Side-chain changes in a minibinder against a Halothiobacillus DUF2288 protein

The binder covers a short helix and the neighboring loops of a DUF2288 domain-containing protein from Halothiobacillus. Aromatic and small side chains form the center of this surface, with acidic residues around it. All structures and binding outcomes described here come from computation, not experiment.

Target sequence: MNLPMNPENEPRDTVSTSIACEEPLDRWALFFGQTAPIGWAQIEPFFARGQVIHVGSSLDLVEVAVAVAEDDKSRVADWMASGDFVLLPTDIARHWSSDAADLWGVVVTPWVLIQDRSSNDAPVE

Starting binder, 67 residues: SNKMYKKLKKLLRKLVKIAKSDRGKREKYKKTILKVVLVLEAMKSGEVDEKIAKSYYKRFKKWLKSQ

Predicted complex (target, then binder):
């Protein structure tokens, strides 16, 4: 990760640099900075490889990313039990591929975490 | 040992605190937070020296004042 590199080589594309951010605060900042709107066309290759996680709309996506990166097994297990952290089901994938959904994503290698913000956390203000 | 590194880390903590506490400002702080993280990492690797880091710090502080 090198800021002296010219803008064409900006390191934000190298998600593995999140490993170099050892402190929890730095890790939050890295994942927050990399969380972005995303379309199905960008998600589909990862879905085909079984790497997409559906994150429930009530969770804070950045906090989930941090917990996954920190290997917080108990928090992830709780979310799995509540249905808020699951491998993306095919029926939801089909829905996202055909409908305009407000999808937000962040990568925690090898996973792509995706949250649909179309309803609850949509657009206030 | 690195004075600017400590200053940039303090700035990062401030930016993150604002982004966590004020959801209305969260998205507009995103790009600057990422840039501060990247400068910190480049300083750790030796790719950014104190003089360049000071220049970035001044730009980030100026940006923050404009918010």
């Amino acid at each position: 990760m090198n800021l002296p590199m010219n803008p064409e080589n900006e390191p934000r594309d190298t998600v593995s640099t999140s490993i170099a951010c050892e402190e929890p605060l730095d890790r939050w900042a890295l994942f927050f900075g990399q969380t972005a709107p995303i379309g199905w066309a960008q998600i589909e290759p990862f879905f085909a490889r079984g790497q997409v996680i559906h994150v429930g709309s009530s969770l804070d996506l950045v906090e989930v990313a941090v917990a996954v990166a920190e290997d917080d097994k108990s928090r992830v297990a709780d979310w799995m039990a509540s249905g808020d952290f699951v491998l993306l089901p095919t029926d939801i994938a089909r829905h996202w591929s055909s409908d305009a959904a407000d999808l937000w994503g962040v990568v925690v290698t090898p996973w792509v975490l995706i949250q649909d913000r179309s309803s609850n956390d949509a657009p206030v203000e | 040992s690195n004075k600017m590194y400590k200053k940039l880390k303090k700035l990062l903590r401030k930016l993150v605190k604002i982004a966590k506490s004020d959801r209305g400002k969260r998205e507009k702080y995103k790009k600057t937070i990422l840039k501060v993280v990247l400068v910190l990492e480049a300083m750790k690797s030796g790719e950014v020296d104190e003089k360049i880091a000071k220049s970035y710090y001044k730009r980030f502080k100026k940006w923050l004042k404009s918010q």

The binder meets the target through its first two helices. Mutations always refer to the binder, and each candidate is built from and compared with the reference, the best design up to that point.

The first candidate, p.Lys6Arg + p.Ser21Glu, changes two helix 1 residues that have no steady target contact. It ranks better and becomes the reference. Neither new side chain engages the target, but the pose shifts, bringing binder Leu12 against target Leu25 and binder Glu41 against target Ile19, close to the like-charged target Asp26. The benefit may be indirect.

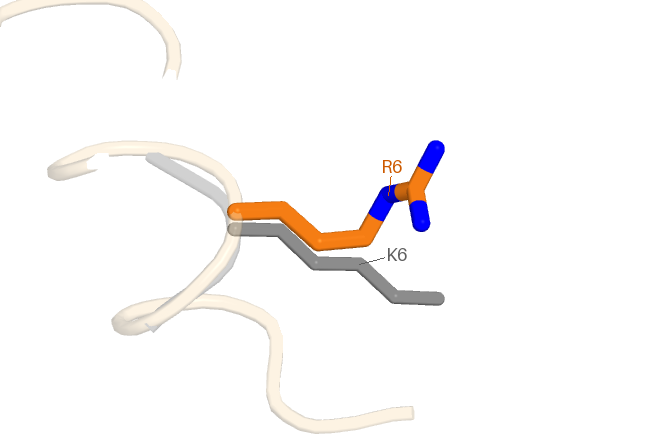
The site of p.Lys6Arg, with no target residue near enough to draw; close-ups show old side chains in gray, new ones in orange and target residues in blue. Throughout, dashed lines are the polar contacts of just the one model drawn; the text follows the consensus of the predictions, so the two can differ.

In p.Lys20Gln + p.Lys30Gln + p.Glu41Pro, the original residues touch target Trp28, Phe32/Gly33 and Ile19, respectively, and Lys30 also hydrogen-bonds to the target Thr35 backbone. Predicted affinity falls. The glutamines keep these contacts, but Pro41 makes none, and binder Lys9 loses its salt bridge to target Glu23 as the pose shifts. Lost positive charge or proline's disruption of helix 2 could be responsible.

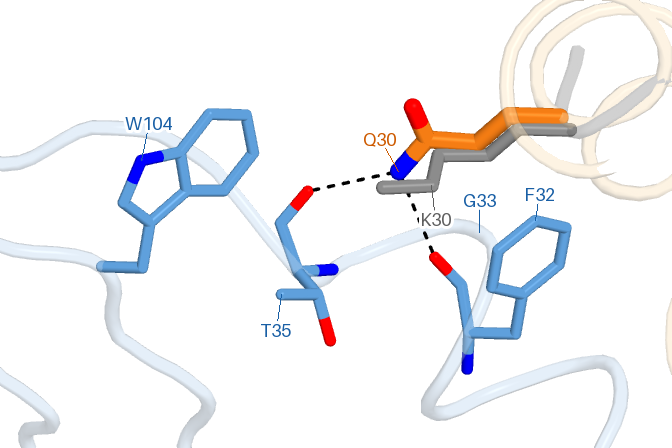
The p.Lys30Gln site with target Phe32, Gly33, Thr35 and Trp104.

The combination p.Lys9Ile + p.Ile33Phe + p.Val37Ala replaces a lysine paired with target Glu23 and Asp26 and two helix 2 residues lying against target Ala29, Leu30 and Phe32. It ranks far worse, and no reliable binding arrangement emerges. Removing the salt bridges while reshaping the central packing may be too disruptive.

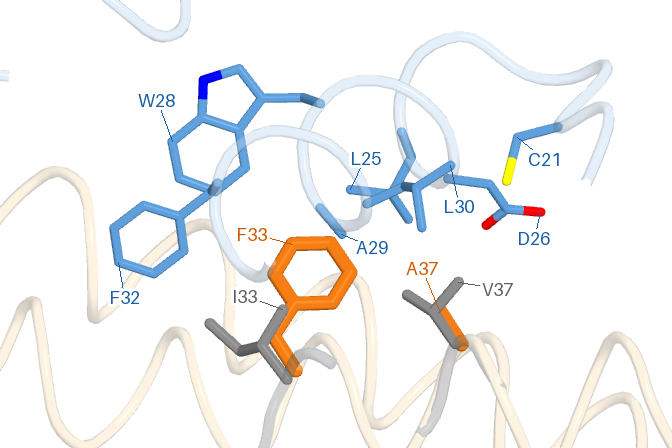
Mutations p.Ile33Phe + p.Val37Ala, overlaid on the reference pose, with target Ala29, Leu30 and Phe32.

With p.Leu12Gln + p.Lys30Phe + p.Lys44Val, the positions involved are a leucine against target Leu25 and Ala29, the lysine bonded to the target Thr35 backbone, and a lysine grazing target Glu22. The set is predicted to destabilize the complex greatly, leaving the pose uncertain. Glutamine probably suits the nonpolar patch poorly, and phenylalanine cannot donate lysine's hydrogen bond.

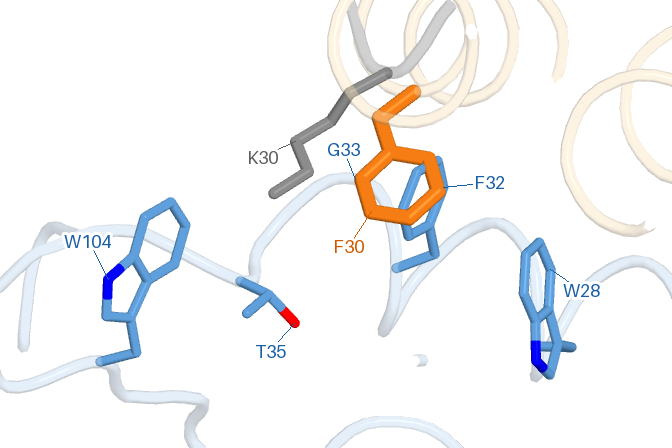
The p.Lys30Phe site, overlaid on the reference pose, with target Phe32, Gly33 and Thr35.

Next comes p.Leu12Phe + p.Arg26His + p.Ile33Trp. Binder Leu12 and Ile33 both touch target Ala29, while binder Arg26 lies against target Phe32 and bonds to the target Glu125 backbone. Predicted affinity falls sharply, with no dependable pose. Two large rings may crowd the target helix, and histidine lacks arginine's reach.

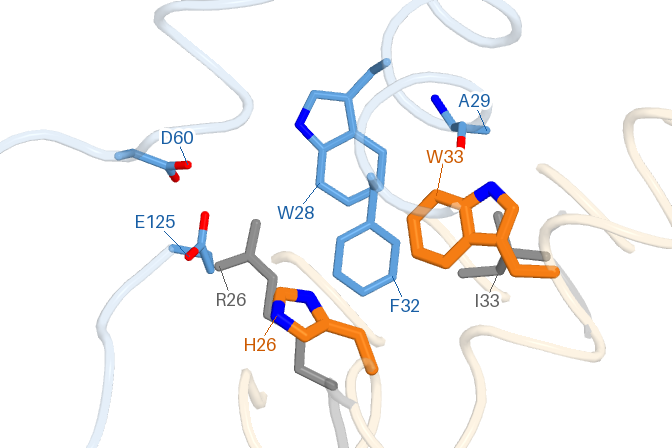
Mutations p.Arg26His + p.Ile33Trp, overlaid on the reference pose, with target Ala29, Phe32 and Glu125.

In p.Val16Ala + p.Lys20Arg + p.Lys54Ala, Val16 starts against target Leu25 and Trp28, Lys20 against Trp28, and Lys54 in helix 3 without a steady partner. This candidate ranks better and replaces the reference. Arg20 stays on target Trp28 and adds a salt bridge to target Glu63. Ala16 also touches the tryptophan, and the shifted pose brings binder Ala19 onto it. A closer fit and the new charge pair are plausible contributors, though no mutation is tested alone.

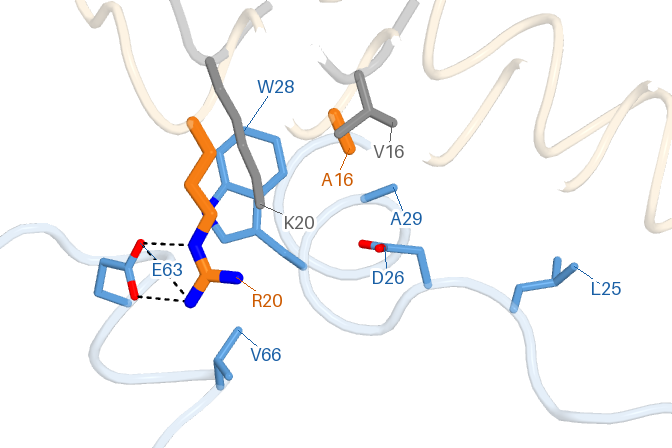
Mutations p.Val16Ala + p.Lys20Arg with target Leu25, Trp28 and Glu63.

The pair p.Arg20Ser + p.Arg26Gln replaces arginines that rest on target Trp28 and Phe32 and pair with target Glu63 and Asp60, respectively. It ranks far worse and cannot be placed confidently. The likely reason is that shorter, neutral residues cannot both cover a ring and pair with an acid.

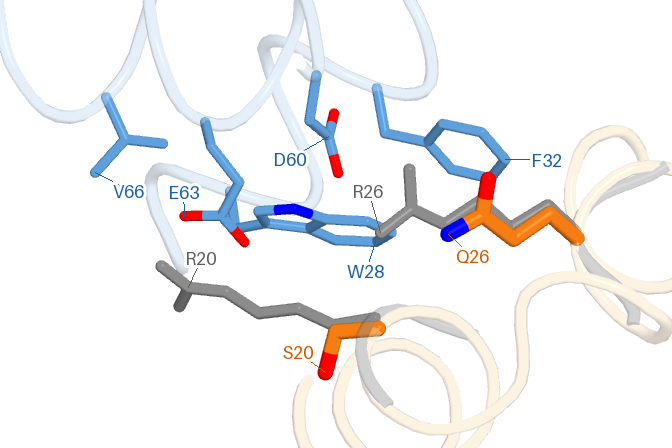
Mutations p.Arg20Ser + p.Arg26Gln, overlaid on the reference pose, with target Trp28, Phe32, Asp60 and Glu63.

The single mutation p.Ala16Tyr enlarges a residue touching target Trp28. A large drop in predicted affinity follows. The binder adopts a different pose, with Tyr16 against target Ile19, Leu30 and Gly33 and bonded to the Leu30 backbone. The original site apparently lacks room for the ring.

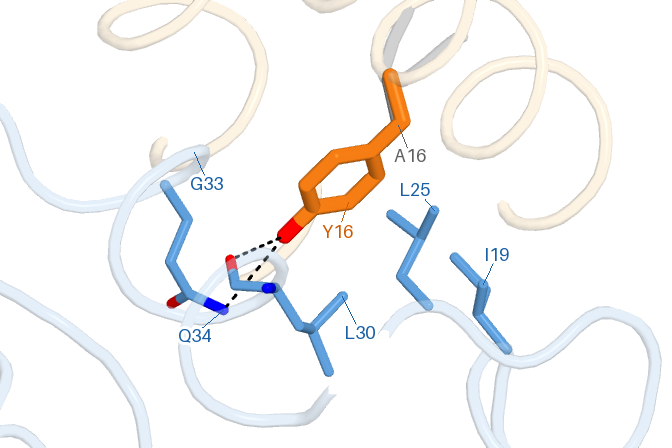
The p.Ala16Tyr site, with the old binder overlaid on the new pose, near target Ile19, Leu30 and Gly33.

For p.Tyr5Phe + p.Arg20Ile + p.Glu41Asp, the starting contacts are Tyr5 with target Glu22, Arg20 with target Trp28 and Glu63, and Glu41 marginally with target Leu30. The candidate ranks far worse. In the shifted pose, Asp41 hydrogen-bonds to target Ser18, but Phe5 disengages and Ile20 retains only the tryptophan contact. Losing the Glu63 salt bridge probably contributes.

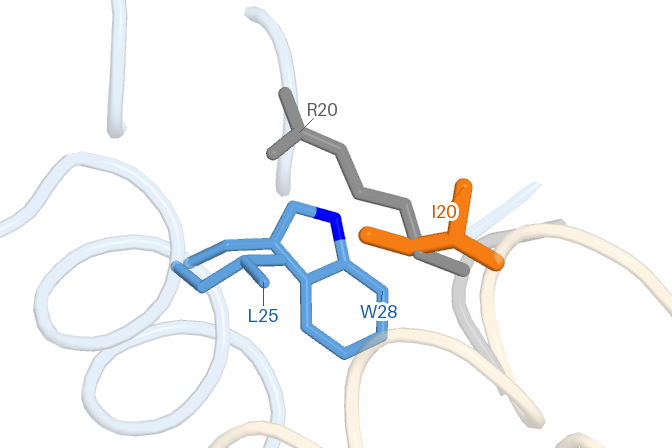
The p.Arg20Ile site, with the old binder overlaid on the new pose, near target Leu25 and Trp28.

Mutation p.Leu34Gln alters a helix 2 residue that only brushes target Gly33. It is predicted to stabilize the complex and is carried forward. Binder Gln34 sits against the glycine and hydrogen-bonds to its backbone. Glycine leaves the main chain accessible, which probably makes an amide a better partner than a hydrocarbon.

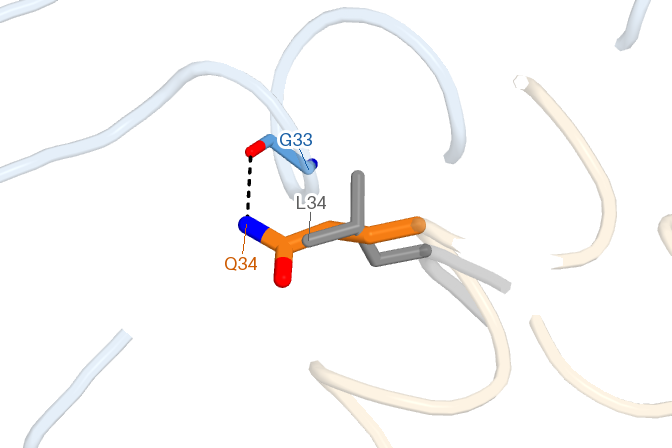
The p.Leu34Gln site with target Gly33.

In p.Lys9Leu + p.Ala16Asn, the lysine being replaced pairs with target Glu22, bonds to the target Glu23 backbone and touches target Leu25; the alanine meets target Trp28 and Ala29. Predicted affinity falls steeply. Leu9 merely rests on Glu23, and although Asn16 keeps alanine's partners, binder Ile33 and Val37 lose contacts with the target helix. Both the missing charge and a polar group in a tight, nonpolar site may matter.

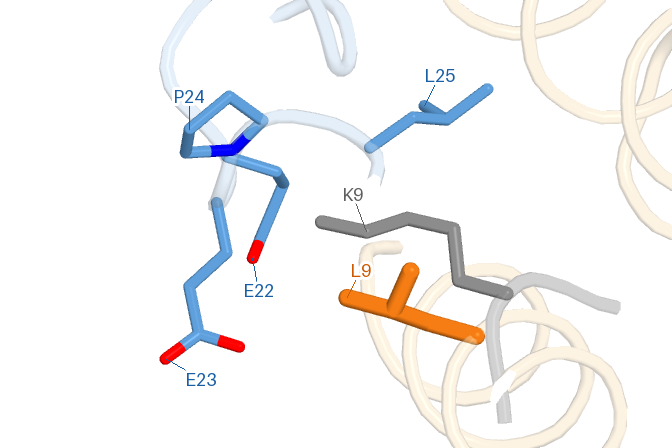
The p.Lys9Leu site with target Glu22, Glu23 and Leu25.

The set p.Tyr5His + p.Arg20Lys + p.Val37Asp changes residues touching target Ile19/Glu22, Trp28/Glu63 and Leu30, respectively. It ranks far worse. Lys20 preserves arginine's contacts, but His5 disengages, Asp37 hardly reaches the target, and binder Arg6 and Lys9 lose their salt bridges to target Glu22 in a shifted pose. This suggests that positions 5 and 37 account for more of the loss.

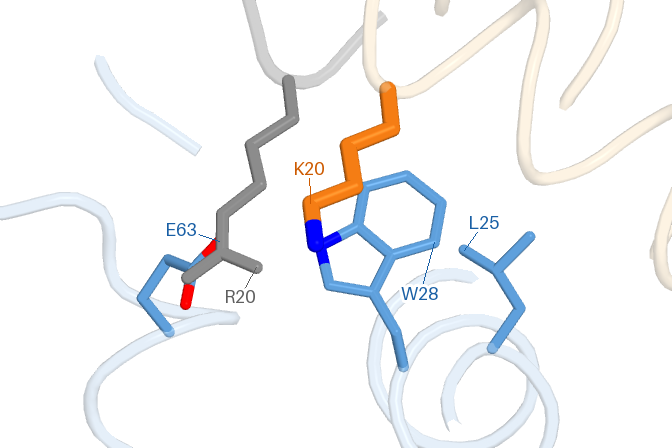
The p.Arg20Lys site with target Leu25, Trp28 and Glu63.

With p.Asn2His + p.Lys30Leu + p.Leu40Lys, the affected residues are an asparagine skimming target Ile19 and Glu22, a lysine on target Phe32 and Gly33 that bonds to the Thr35 and Glu125 backbones, and a leucine on target Leu25. The changes are predicted to destabilize the complex. The pose shifts, His2 and Lys40 have no steady partner, and Leu30 of the binder keeps only Phe32. Lost hydrogen bonds and nonpolar packing offer a likely explanation.

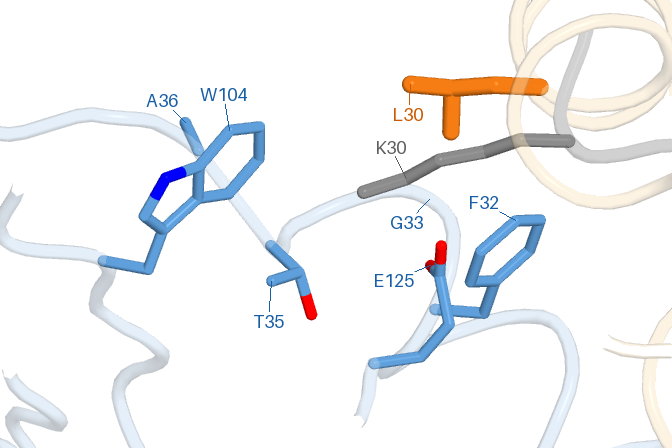
The p.Lys30Leu site with target Phe32, Gly33, Thr35 and Glu125.

On its own, p.Asn2Tyr replaces that same N-terminal loop residue beside target Ile19 and Glu22. Predicted affinity is essentially unchanged, and the reference stands. Tyr2 lies against target Ser18 and Glu22, but such peripheral contacts seem to add little.

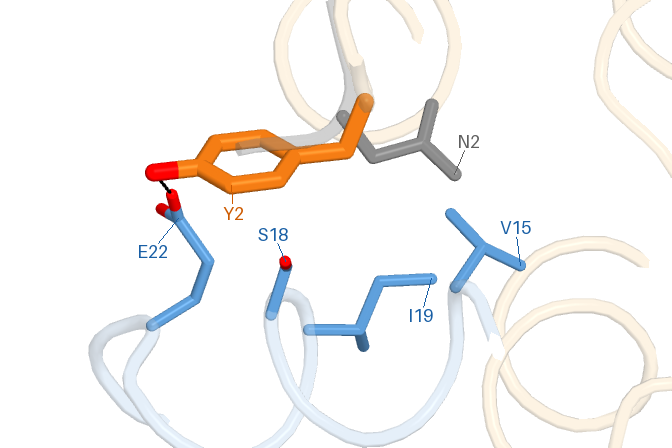
The p.Asn2Tyr site with target Ser18, Ile19 and Glu22.

In p.Leu12Arg + p.Gln34Leu + p.Val37Ile, the old side chains touch target Ala29, Gly33 and Leu30, respectively. This candidate ranks far worse. Arg12 gains a salt bridge to target Asp26 and Ile37 keeps its contact, but Leu34 cannot make the backbone hydrogen bond, and the shift separates binder Tyr5 and Arg6 from target Glu22. The new charge pair apparently fails to compensate.

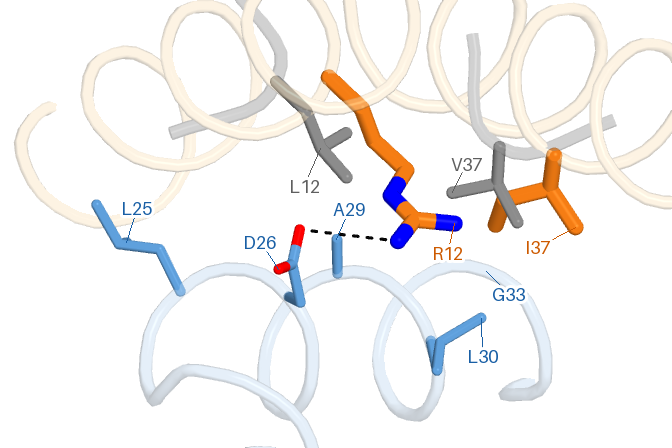
Mutations p.Leu12Arg + p.Val37Ile with target Asp26, Ala29 and Leu30.

The combination p.Ser1Thr + p.Gln34Trp + p.Ser45Leu alters a serine grazing target Ser18, the glutamine bonded to target Gly33, and a serine with no steady contact. Predicted affinity falls markedly. Binder Trp34 touches target Gly33 and Gln34 without the hydrogen bond, Thr1 and Leu45 stay unengaged, and binder Lys9 loses its salt bridge to target Glu22. The lost polar contacts may contribute, but do not clearly explain so large a drop.

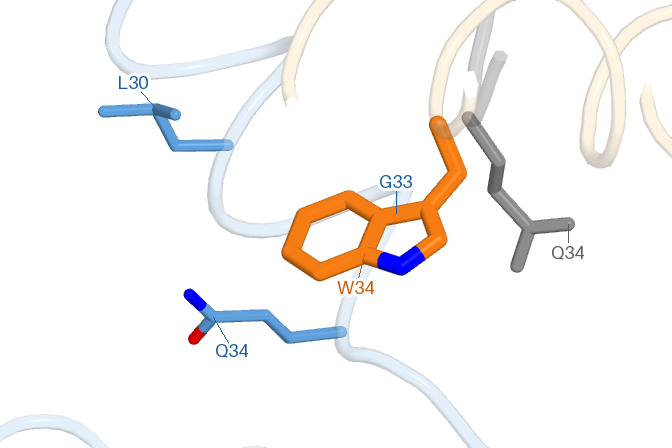
The p.Gln34Trp site with target Leu30, Gly33 and Gln34.

The best design overall carries p.Lys6Arg + p.Val16Ala + p.Lys20Arg + p.Ser21Glu + p.Leu34Gln + p.Lys54Ala. It ranks far better than the start, and its interface is predicted with confidence.

Final binder: SNKMYRKLKKLLRKLAKIAREDRGKREKYKKTIQKVVLVLEAMKSGEVDEKIAASYYKRFKKWLKSQ

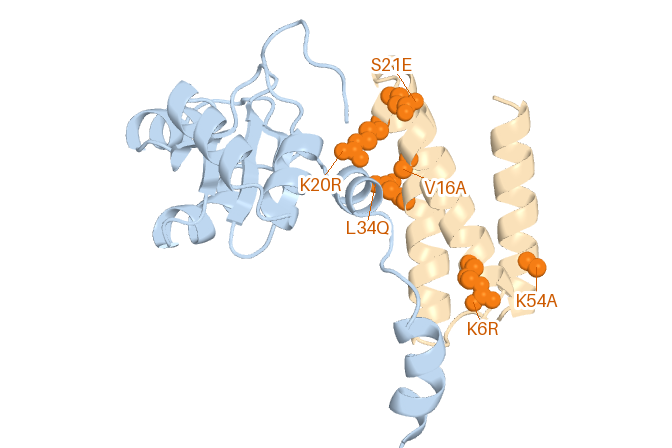
The whole final complex, with the target pale blue, the binder pale orange and side chains that differ from the start as orange spheres.

The predictions favor a compact nonpolar center: binder Leu12, Ile33, Val37 and Leu40 against target Leu25, Ala29, Leu30 and Phe32, with small residues at binder positions 16 and 19 beside target Trp28. Around it they favor long, positive side chains. Binder Arg6 and Lys9 pair with target Glu22, Arg20 with target Glu63, and Arg23 and Arg26 with the target's Asp60/Glu125 region, while binder Tyr5 covers target Ile19 and Glu22. Hydrogen-bond donors suit the exposed target backbone, with binder Lys30 reaching Thr35 and Glu125 and binder Gln34 reaching Gly33. The predictions disfavor bulky rings or charges in the center, removal of the surrounding positive charges, and hydrophobic replacements for these donors. Only the lessons at positions 16 and 34 have support from single mutations; the rest are inferred from combined changes and modelled contacts.